Client: My target is a DUF985 domain-containing protein from Cyanophyceae: MNPQEVIQRWQLQPHPEGGYYREIYRSPLEVSLGQEPYNACTHIYWVLSQGDFSAWHRVRQGDEIWHWYGGDPLELHTLGRGGQPNYQCRIISGENPCGVVAQGVWQAAQLVAGGRWVWCGCTVSPGFSFARFDLGERAQLLREFPDQRDLITQLTRS

My starting design is an 86-residue minibinder: SELSVDEAAEKLEEAAKAGDWRGFLRIMNYLYKIARRNGFTKEDLKEFDEFMEKLVEYYYEEGKKPELIRLVKEFIEFLKRRLARQ

Backbone model:
């Protein structure tokens, strides 16, 4: 199994934050949070190859669960948990296959050093929409999280 | 100073033509906030999300730029019609 086989088999396309993805499920069950409409959940396949990364981003009003399916370990970085200027890193791998990012928390991801590729699933509940997706801007993140300058610079695209 | 809907529409089309993903997403999120502030119903916001999904899909597909531009124009017309109810 290699990344090109997964991308081709499941017809994955480039993701705005990085890597390749495809939405494989969107629940037709509708829920509401205030006035906003949601599907109850969504699930994607996501693949990252050497030389790329998942740039800092956040999902507003949706928790995200990462599921490791295969390949090499992934570093999942988070900032701003519980509204605090904190940082955590979790390794997602065959030995530790699940990571949770609460709604509104900034997240970024990259292969561990020496890794070649990884295949994950990502579940968002309530379901994902790009209307509630923020791609992190370097200057803004550096102002909010000055203690993580190197990682923010490394994992933003501009 | 807030962008007018016409100004945002121009910027959205420009971003689509230029392949400027960050600009495109920023304008879409701005327009979503405008829609929420201006009394869009739950059904209106659902339709907005459906446009958003299609716009993002076409943004990344090779050979779909003419369709993307047409869909941006349809989206702007939808948005203006709903705002005119205010």
């Amino acid at each position: 199994m290699n990344p090109q086989e997964v991308i081709q088999r499941w017809q994955l396309q480039p993701h705005p934050e990085g890597g390749y993805y495809r939405e494989i499920y969107r629940s037709p069950l509708e829920v509401s949070l205030g006035q906003e409409p949601y599907n109850a959940c969504t699930h994607i396949y996501w693949v990252l190859s050497q030389g790329d990364f998942s740039a800092w981003h956040r999902v507003r009003q949706g928790d995200e669960i990462w599921h490791w399916y295969g390949g090499d370990p992934l570093e999942l970085h988070t900032l701003g948990r519980g509204g605090q200027p904190n940082y955590q890193c979790r390794i997602i791998s065959g030995e530790n296959p699940c990571g949770v990012v609460a709604q509104g928390v900034w997240q970024a991801a990259q292969l561990v050093a020496g890794g070649r590729w990884v295949w994950c699933g990502c579940t968002v509940s309530p379901g994902f929409s790009f209307a509630r997706f923020d791609l992190g801007e370097r200057a803004q993140l550096l102002r909010e999280f000055p203690d993580q300058r190197d990682l923010i610079t490394q994992l933003t695209r501009s | 100073s807030e962008l007018s809907v016409d100004e945002a529409a121009e910027k959205l089309e420009e971003a689509a033509k230029a392949g400027d993903w960050r600009g495109f997403l920023r304008i879409m999120n701005y327009l979503y906030k405008i829609a929420r502030r201006n009394g869009f119903t739950k059904e209106d916001l659902k339709e907005f999300d459906e446009f958003m999904e299609k716009l993002v899909e076409y943004y990344y597909e090779e050979g779909k730029k003419p369709e993307l531009i047409r869909l941006v124009k349809e989206f702007i017309e939808f948005l203006k019609r709903r705002l005119a109810r205010q």

How does it sit?

Consultant: Every structure and binding effect here is a computational prediction, with no experimental measurement behind it. The binder lays helices 2 and 3 against the target. Its W21, L25, M52 and V56 gather around target F130, while Y60 rests on target P14 and P16. Binder R26, R36, K46, D49 and E53 form salt bridges with target E137, E36, E30, R132 and R26, respectively.

Client: How does the mutant with R22→L and K46→Q affect binding?

Consultant: It is predicted to erode binding severely. In helix 2, R22 hydrogen-bonds to target S158 and the G136 backbone, which leucine's side chain cannot do. In helix 3, glutamine lacks the charge that pairs K46 with target E30. Either loss could matter, but the mutant has no reliable placement to inspect.

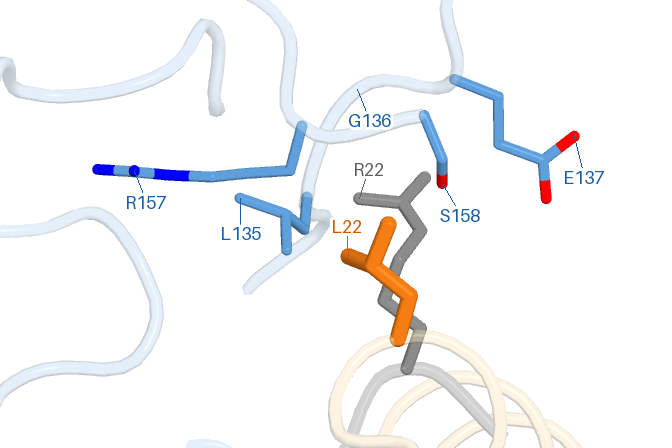
R22→L near target L135, G136, E137, R157 and S158, with the old side chain gray, the new one orange and target residues blue. These views use one predicted model apiece and draw its polar contacts as dashes; the text counts only contacts that most of the models share.

Client: Should I prioritize S4→T?

Consultant: Yes, predicted binding rises, and this becomes the working design. Neither residue at this loop position keeps a contact with the target. Elsewhere, binder R22 gains packing on target P16 while some other contacts disappear, so the contacts offer no clear explanation.

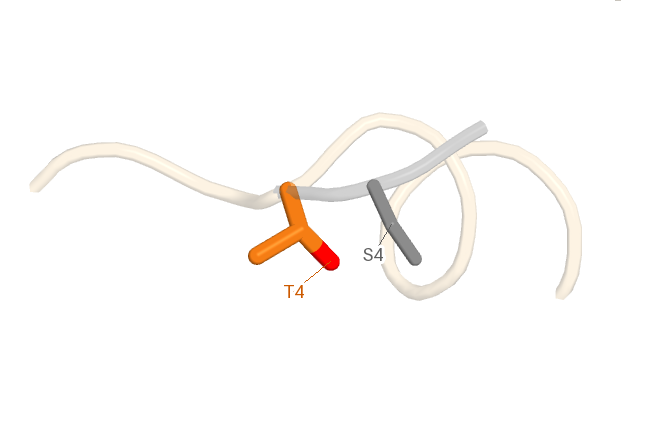
S4→T, with no target residue close enough to draw.

Client: Which way does affinity move with K42→Y and D49→K?

Consultant: Downward, in the prediction. In helix 3, tyrosine trades the lysine's hydrogen bond to target S32 for one to E30 and adds packing on E36. K49 reaches the backbone of target P37, but replaces a salt bridge to R132 with a nearby like charge. That repulsion is a plausible cause, though the two changes are not separated.

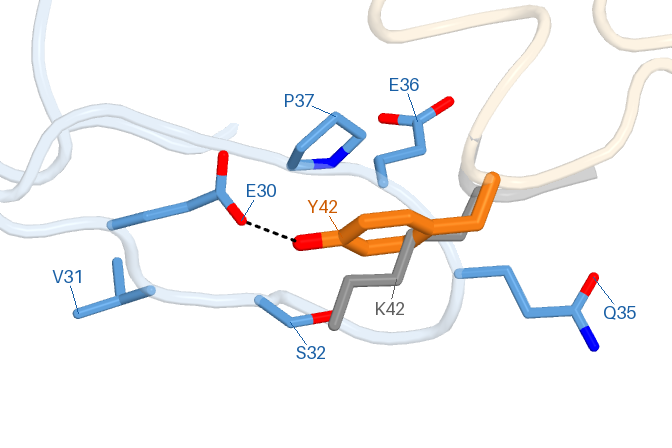
K42→Y beside target E30, V31, S32, Q35, E36 and P37.

Client: Does binding go down after E57→M?

Consultant: Yes, predicted binding drops sharply. E57, in helix 3, has no lasting target contact, yet the mutant finds no dependable binding position. No lost contact accounts for this.

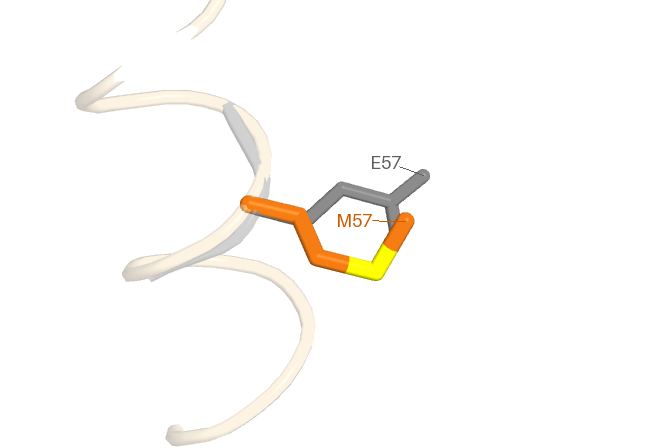
E57→M laid onto the earlier design's pose, with no target residue close enough to draw.

Client: Does K42→Y with E53→D retain, exceed or fall short of the working design's binding?

Consultant: It is predicted to fall far short. K42 contacts target S32, Q35 and P37, and helix 3's E53 forms a salt bridge with target R26. Aspartate keeps the charge but is one carbon shorter, which may strain that pairing. The mutant's placement is too uncertain to tell.

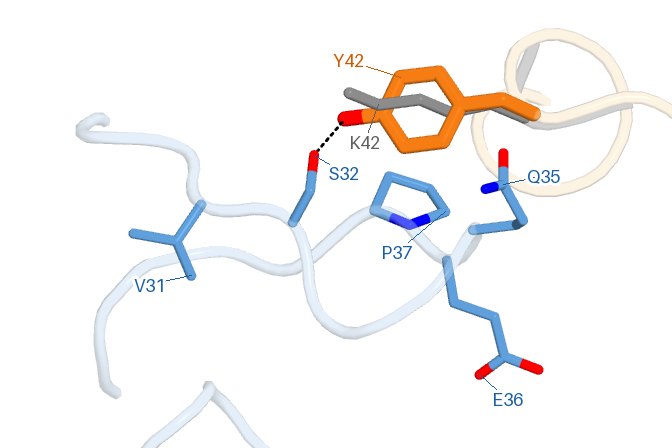
K42→Y near target V31, S32, Q35, E36 and P37.

Client: What does E61→L do to binding?

Consultant: It greatly weakens predicted binding. This loop glutamate makes no persistent target contact, but with leucine there is no trustworthy docking. Swapping an acid for a hydrophobic group might disturb the binder itself, though that is conjecture.

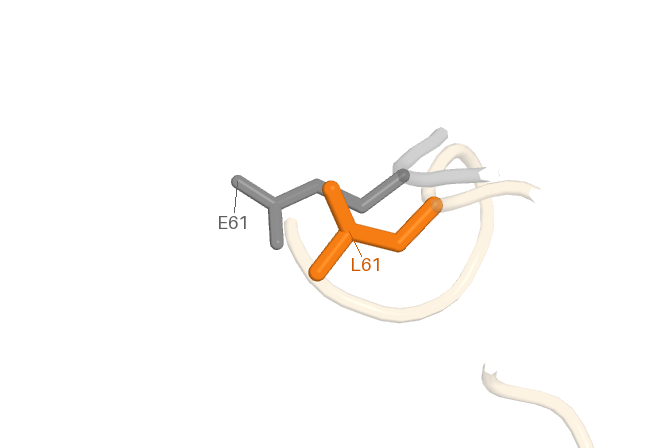
E61→L laid onto the earlier design's pose, with no target residue close enough to draw.

Client: Is W21→F with E53→D worth prioritizing?

Consultant: No, expected binding falls. In helix 2, W21 spans target P16 and F130, whereas the smaller phenylalanine keeps only P16. D53 merely grazes target R26 and F130, giving up the salt bridge. Both changes shorten the binder's reach, and either could be responsible.

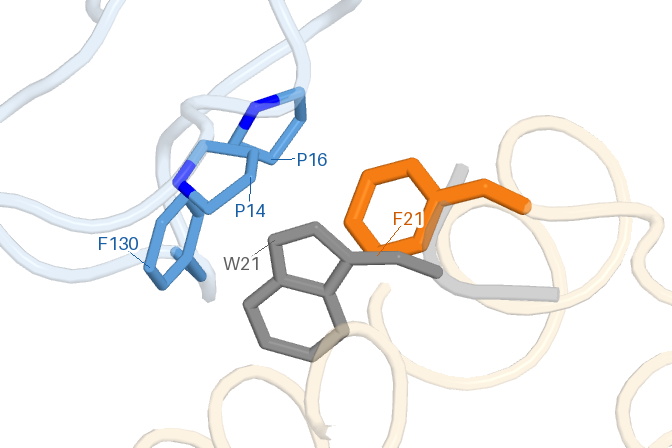
W21→F beside target P14, P16 and F130.

Client: Where does affinity go with L25→M and Y60→D?

Consultant: Steeply downward, as modelled, with no credible bound arrangement. In the working design, helix 2's L25 lies against target P16 and F130. Helix 3's Y60 lies against target Q13 and Y21 and hydrogen-bonds to the P14 backbone. Aspartate removes that ring and methionine is more flexible than leucine, so both patches may suffer.

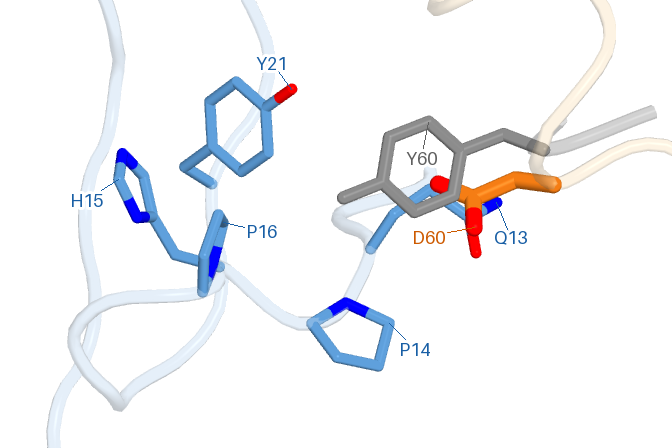
Y60→D laid onto the earlier design's pose, near target Q13, P14, H15, P16 and Y21.

Client: Does binding drop with D49→M and Y58→E?

Consultant: No, predicted binding climbs substantially, and both changes join the working design. M49 gives up the salt bridge to target R132 and packs on S129 and A131, whose small side chains may suit a flexible nonpolar partner. Position 58, also in helix 3, holds no regular target contact before or after. Binder N29 and Y32 gain hydrogen bonds to target D134 and E36. The methionine is the more visible explanation, but E58 may contribute.

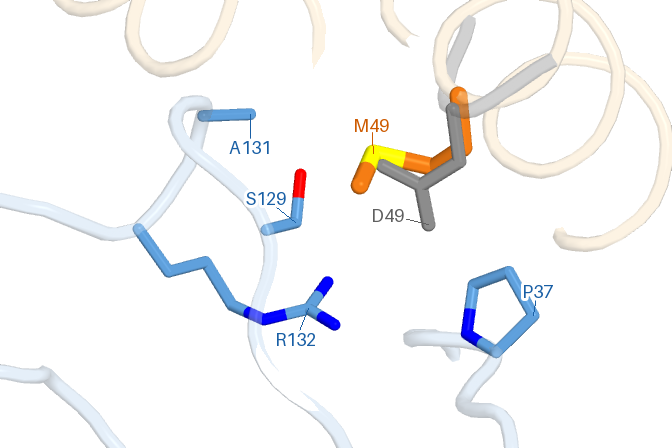
D49→M beside target P37, S129, A131 and R132.

Client: How does Y60→F measure up to the working design?

Consultant: Its computed binding falls short. The tyrosine now hydrogen-bonds to target Y21 as well as the P14 backbone. Phenylalanine lacks the hydroxyl, loses both bonds, and packs on P14 instead of Q13 and Y21. This single change suggests that the hydroxyl helps seat the ring.

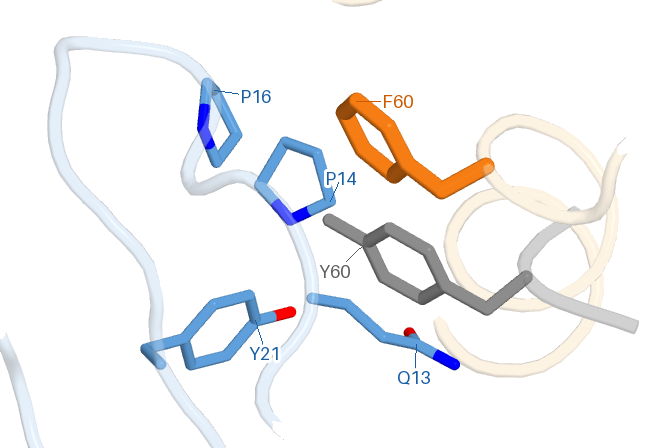
Y60→F beside target Q13, P14, P16 and Y21.

Client: What is the effect of L25→I with E53→D?

Consultant: It erodes predicted binding. Isoleucine keeps target P16 and F130 and adds F133, but D53 loses its hold on target R26. Binder N29 also loses its bond to target D134. The polar losses may outweigh the added packing, although isoleucine is also less suited to a helix than leucine.

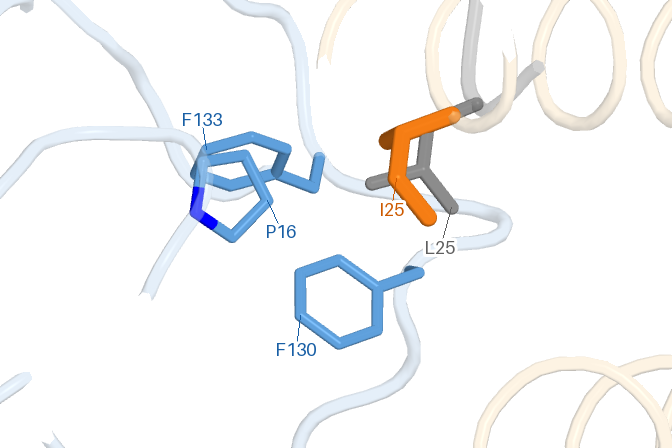
L25→I beside target P16, F130 and F133.

Client: Should I put E53→D with E57→M high on my list?

Consultant: No, modelled binding falls a long way. The binder shifts, and D53 leaves target R26 to hydrogen-bond with S129 and the F130 backbone. M57 only brushes target Q13 and Y21. Since E57→M fares badly alone in an earlier background, the aspartate need not be the cause.

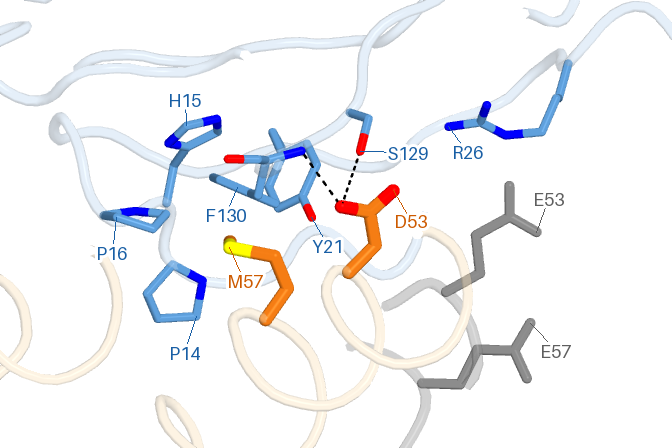
E53→D and E57→M near target P14, H15, P16, Y21, R26, S129 and F130.

Client: In which direction do L25→R and K42→R take affinity?

Consultant: Far downward, by prediction. The binder adopts a different pose, with R25 forming a salt bridge to target E75 and packing on Q110 and A113. R42 keeps none of the lysine's contacts with target S32 and Q35. A charged group probably fits poorly on the nonpolar P16 and F130 patch, though neither change is isolated.

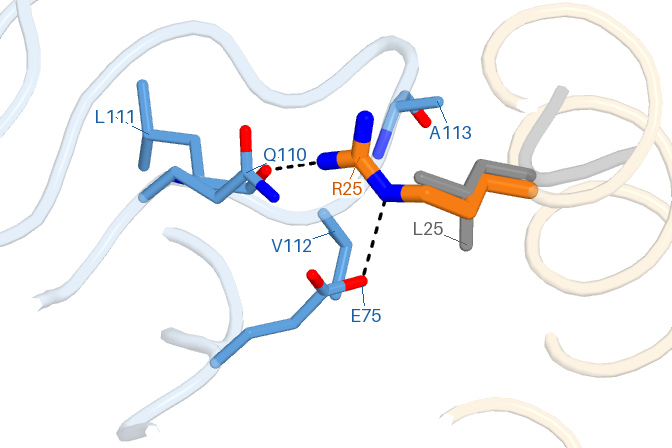
L25→R with the old binder laid onto the new pose, near target E75, Q110, L111, V112 and A113.

Client: Is binding lower after R26→K and K42→Y?

Consultant: No, it is predicted to rise, and both changes are carried forward. In helix 2, K26 keeps the salt bridge to target E137 but stops packing on L135. Y42 hydrogen-bonds to target E30 and spreads across E30, S32, Q35, E36 and P37, a broader footprint than the lysine's. That may drive the gain. The earlier Y42 mutants have different partner changes and a different background, so its own effect remains unresolved.

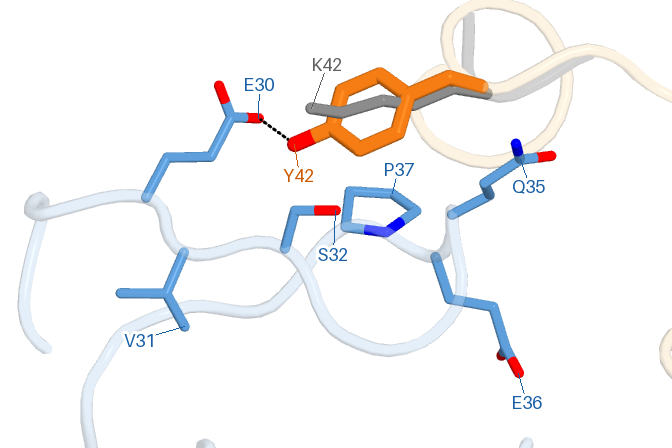
K42→Y beside target E30, V31, S32, Q35, E36 and P37.

Client: On this working design, does E57→M match, exceed or fall short of its binding?

Consultant: It falls far short in the prediction. Where glutamate has no stable contact, methionine just skims target Q13. Binder R22 loses target P16 and N29 loses its bond to target D134, despite some new packing elsewhere. The effect appears indirect, and its cause is unclear.

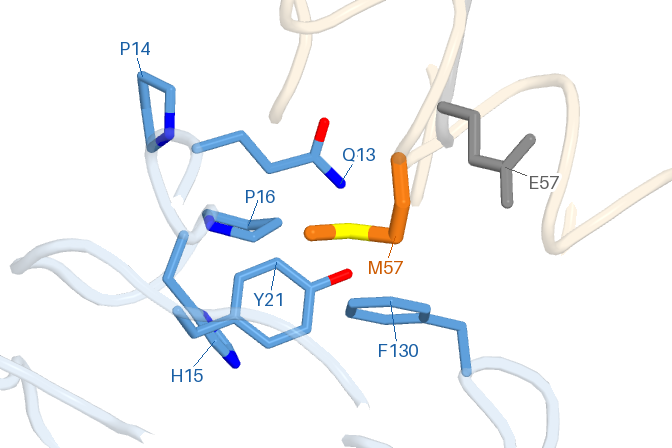
E57→M with the old binder laid onto the new pose, near target Q13, P14, H15, P16, Y21 and F130.

Client: How do A9→M and E53→D alter binding?

Consultant: They cut predicted binding heavily. Position 9, in helix 1, has no sustained target contact with either residue. D53 keeps the salt bridge to target R26 this time and also meets S129 and the F130 backbone, so a broken bridge cannot explain every D53 result. Binder R22 and N29 again lose their bonds to target P16 and D134. The bulkier M9 might also disturb the binder's own packing.

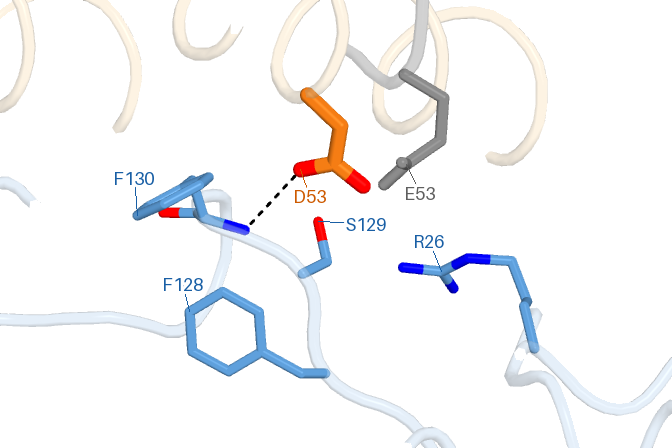
E53→D beside target R26, F128, S129 and F130.

Client: Which design comes out best overall?

Consultant: The one carrying S4→T, R26→K, K42→Y, D49→M and Y58→E. It is predicted to bind far better than the start, with a confidently modelled interface: SELTVDEAAEKLEEAAKAGDWRGFLKIMNYLYKIARRNGFTYEDLKEFMEFMEKLVEEYYEEGKKPELIRLVKEFIEFLKRRLARQ

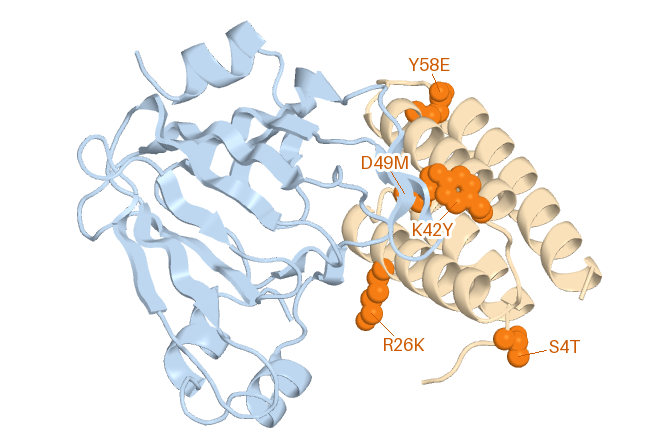
The whole final complex, with the target pale blue, the binder pale orange and side chains that differ from the start as orange spheres.

Client: What does this target want from a binder?

Consultant: The predictions favor nonpolar side chains over target P16, F130 and A131, supplied by binder L25, M49, M52 and V56. They favor tyrosine at binder position 60, with its hydroxyl available to the target's P14 backbone. Binder Y42 and L45 cover the target's E36 and P37 region.

Around that packing, they favor complementary charges: binder K26 with target E137, K33 with D134, R36 with E36, K46 with E30, and E53 with target R26. Binder R22, N29 and Y32 add hydrogen bonds. Several of these positions are never varied, so their support is structural only.

The clearest changes to avoid are Y60→F, E57→M and E61→L, each unfavorable alone, even though the two glutamates hold no steady target contact. A positive charge at binder position 25 or 49, a smaller ring at 21 and aspartate at 53 also look unfavorable, but that evidence comes only from paired changes.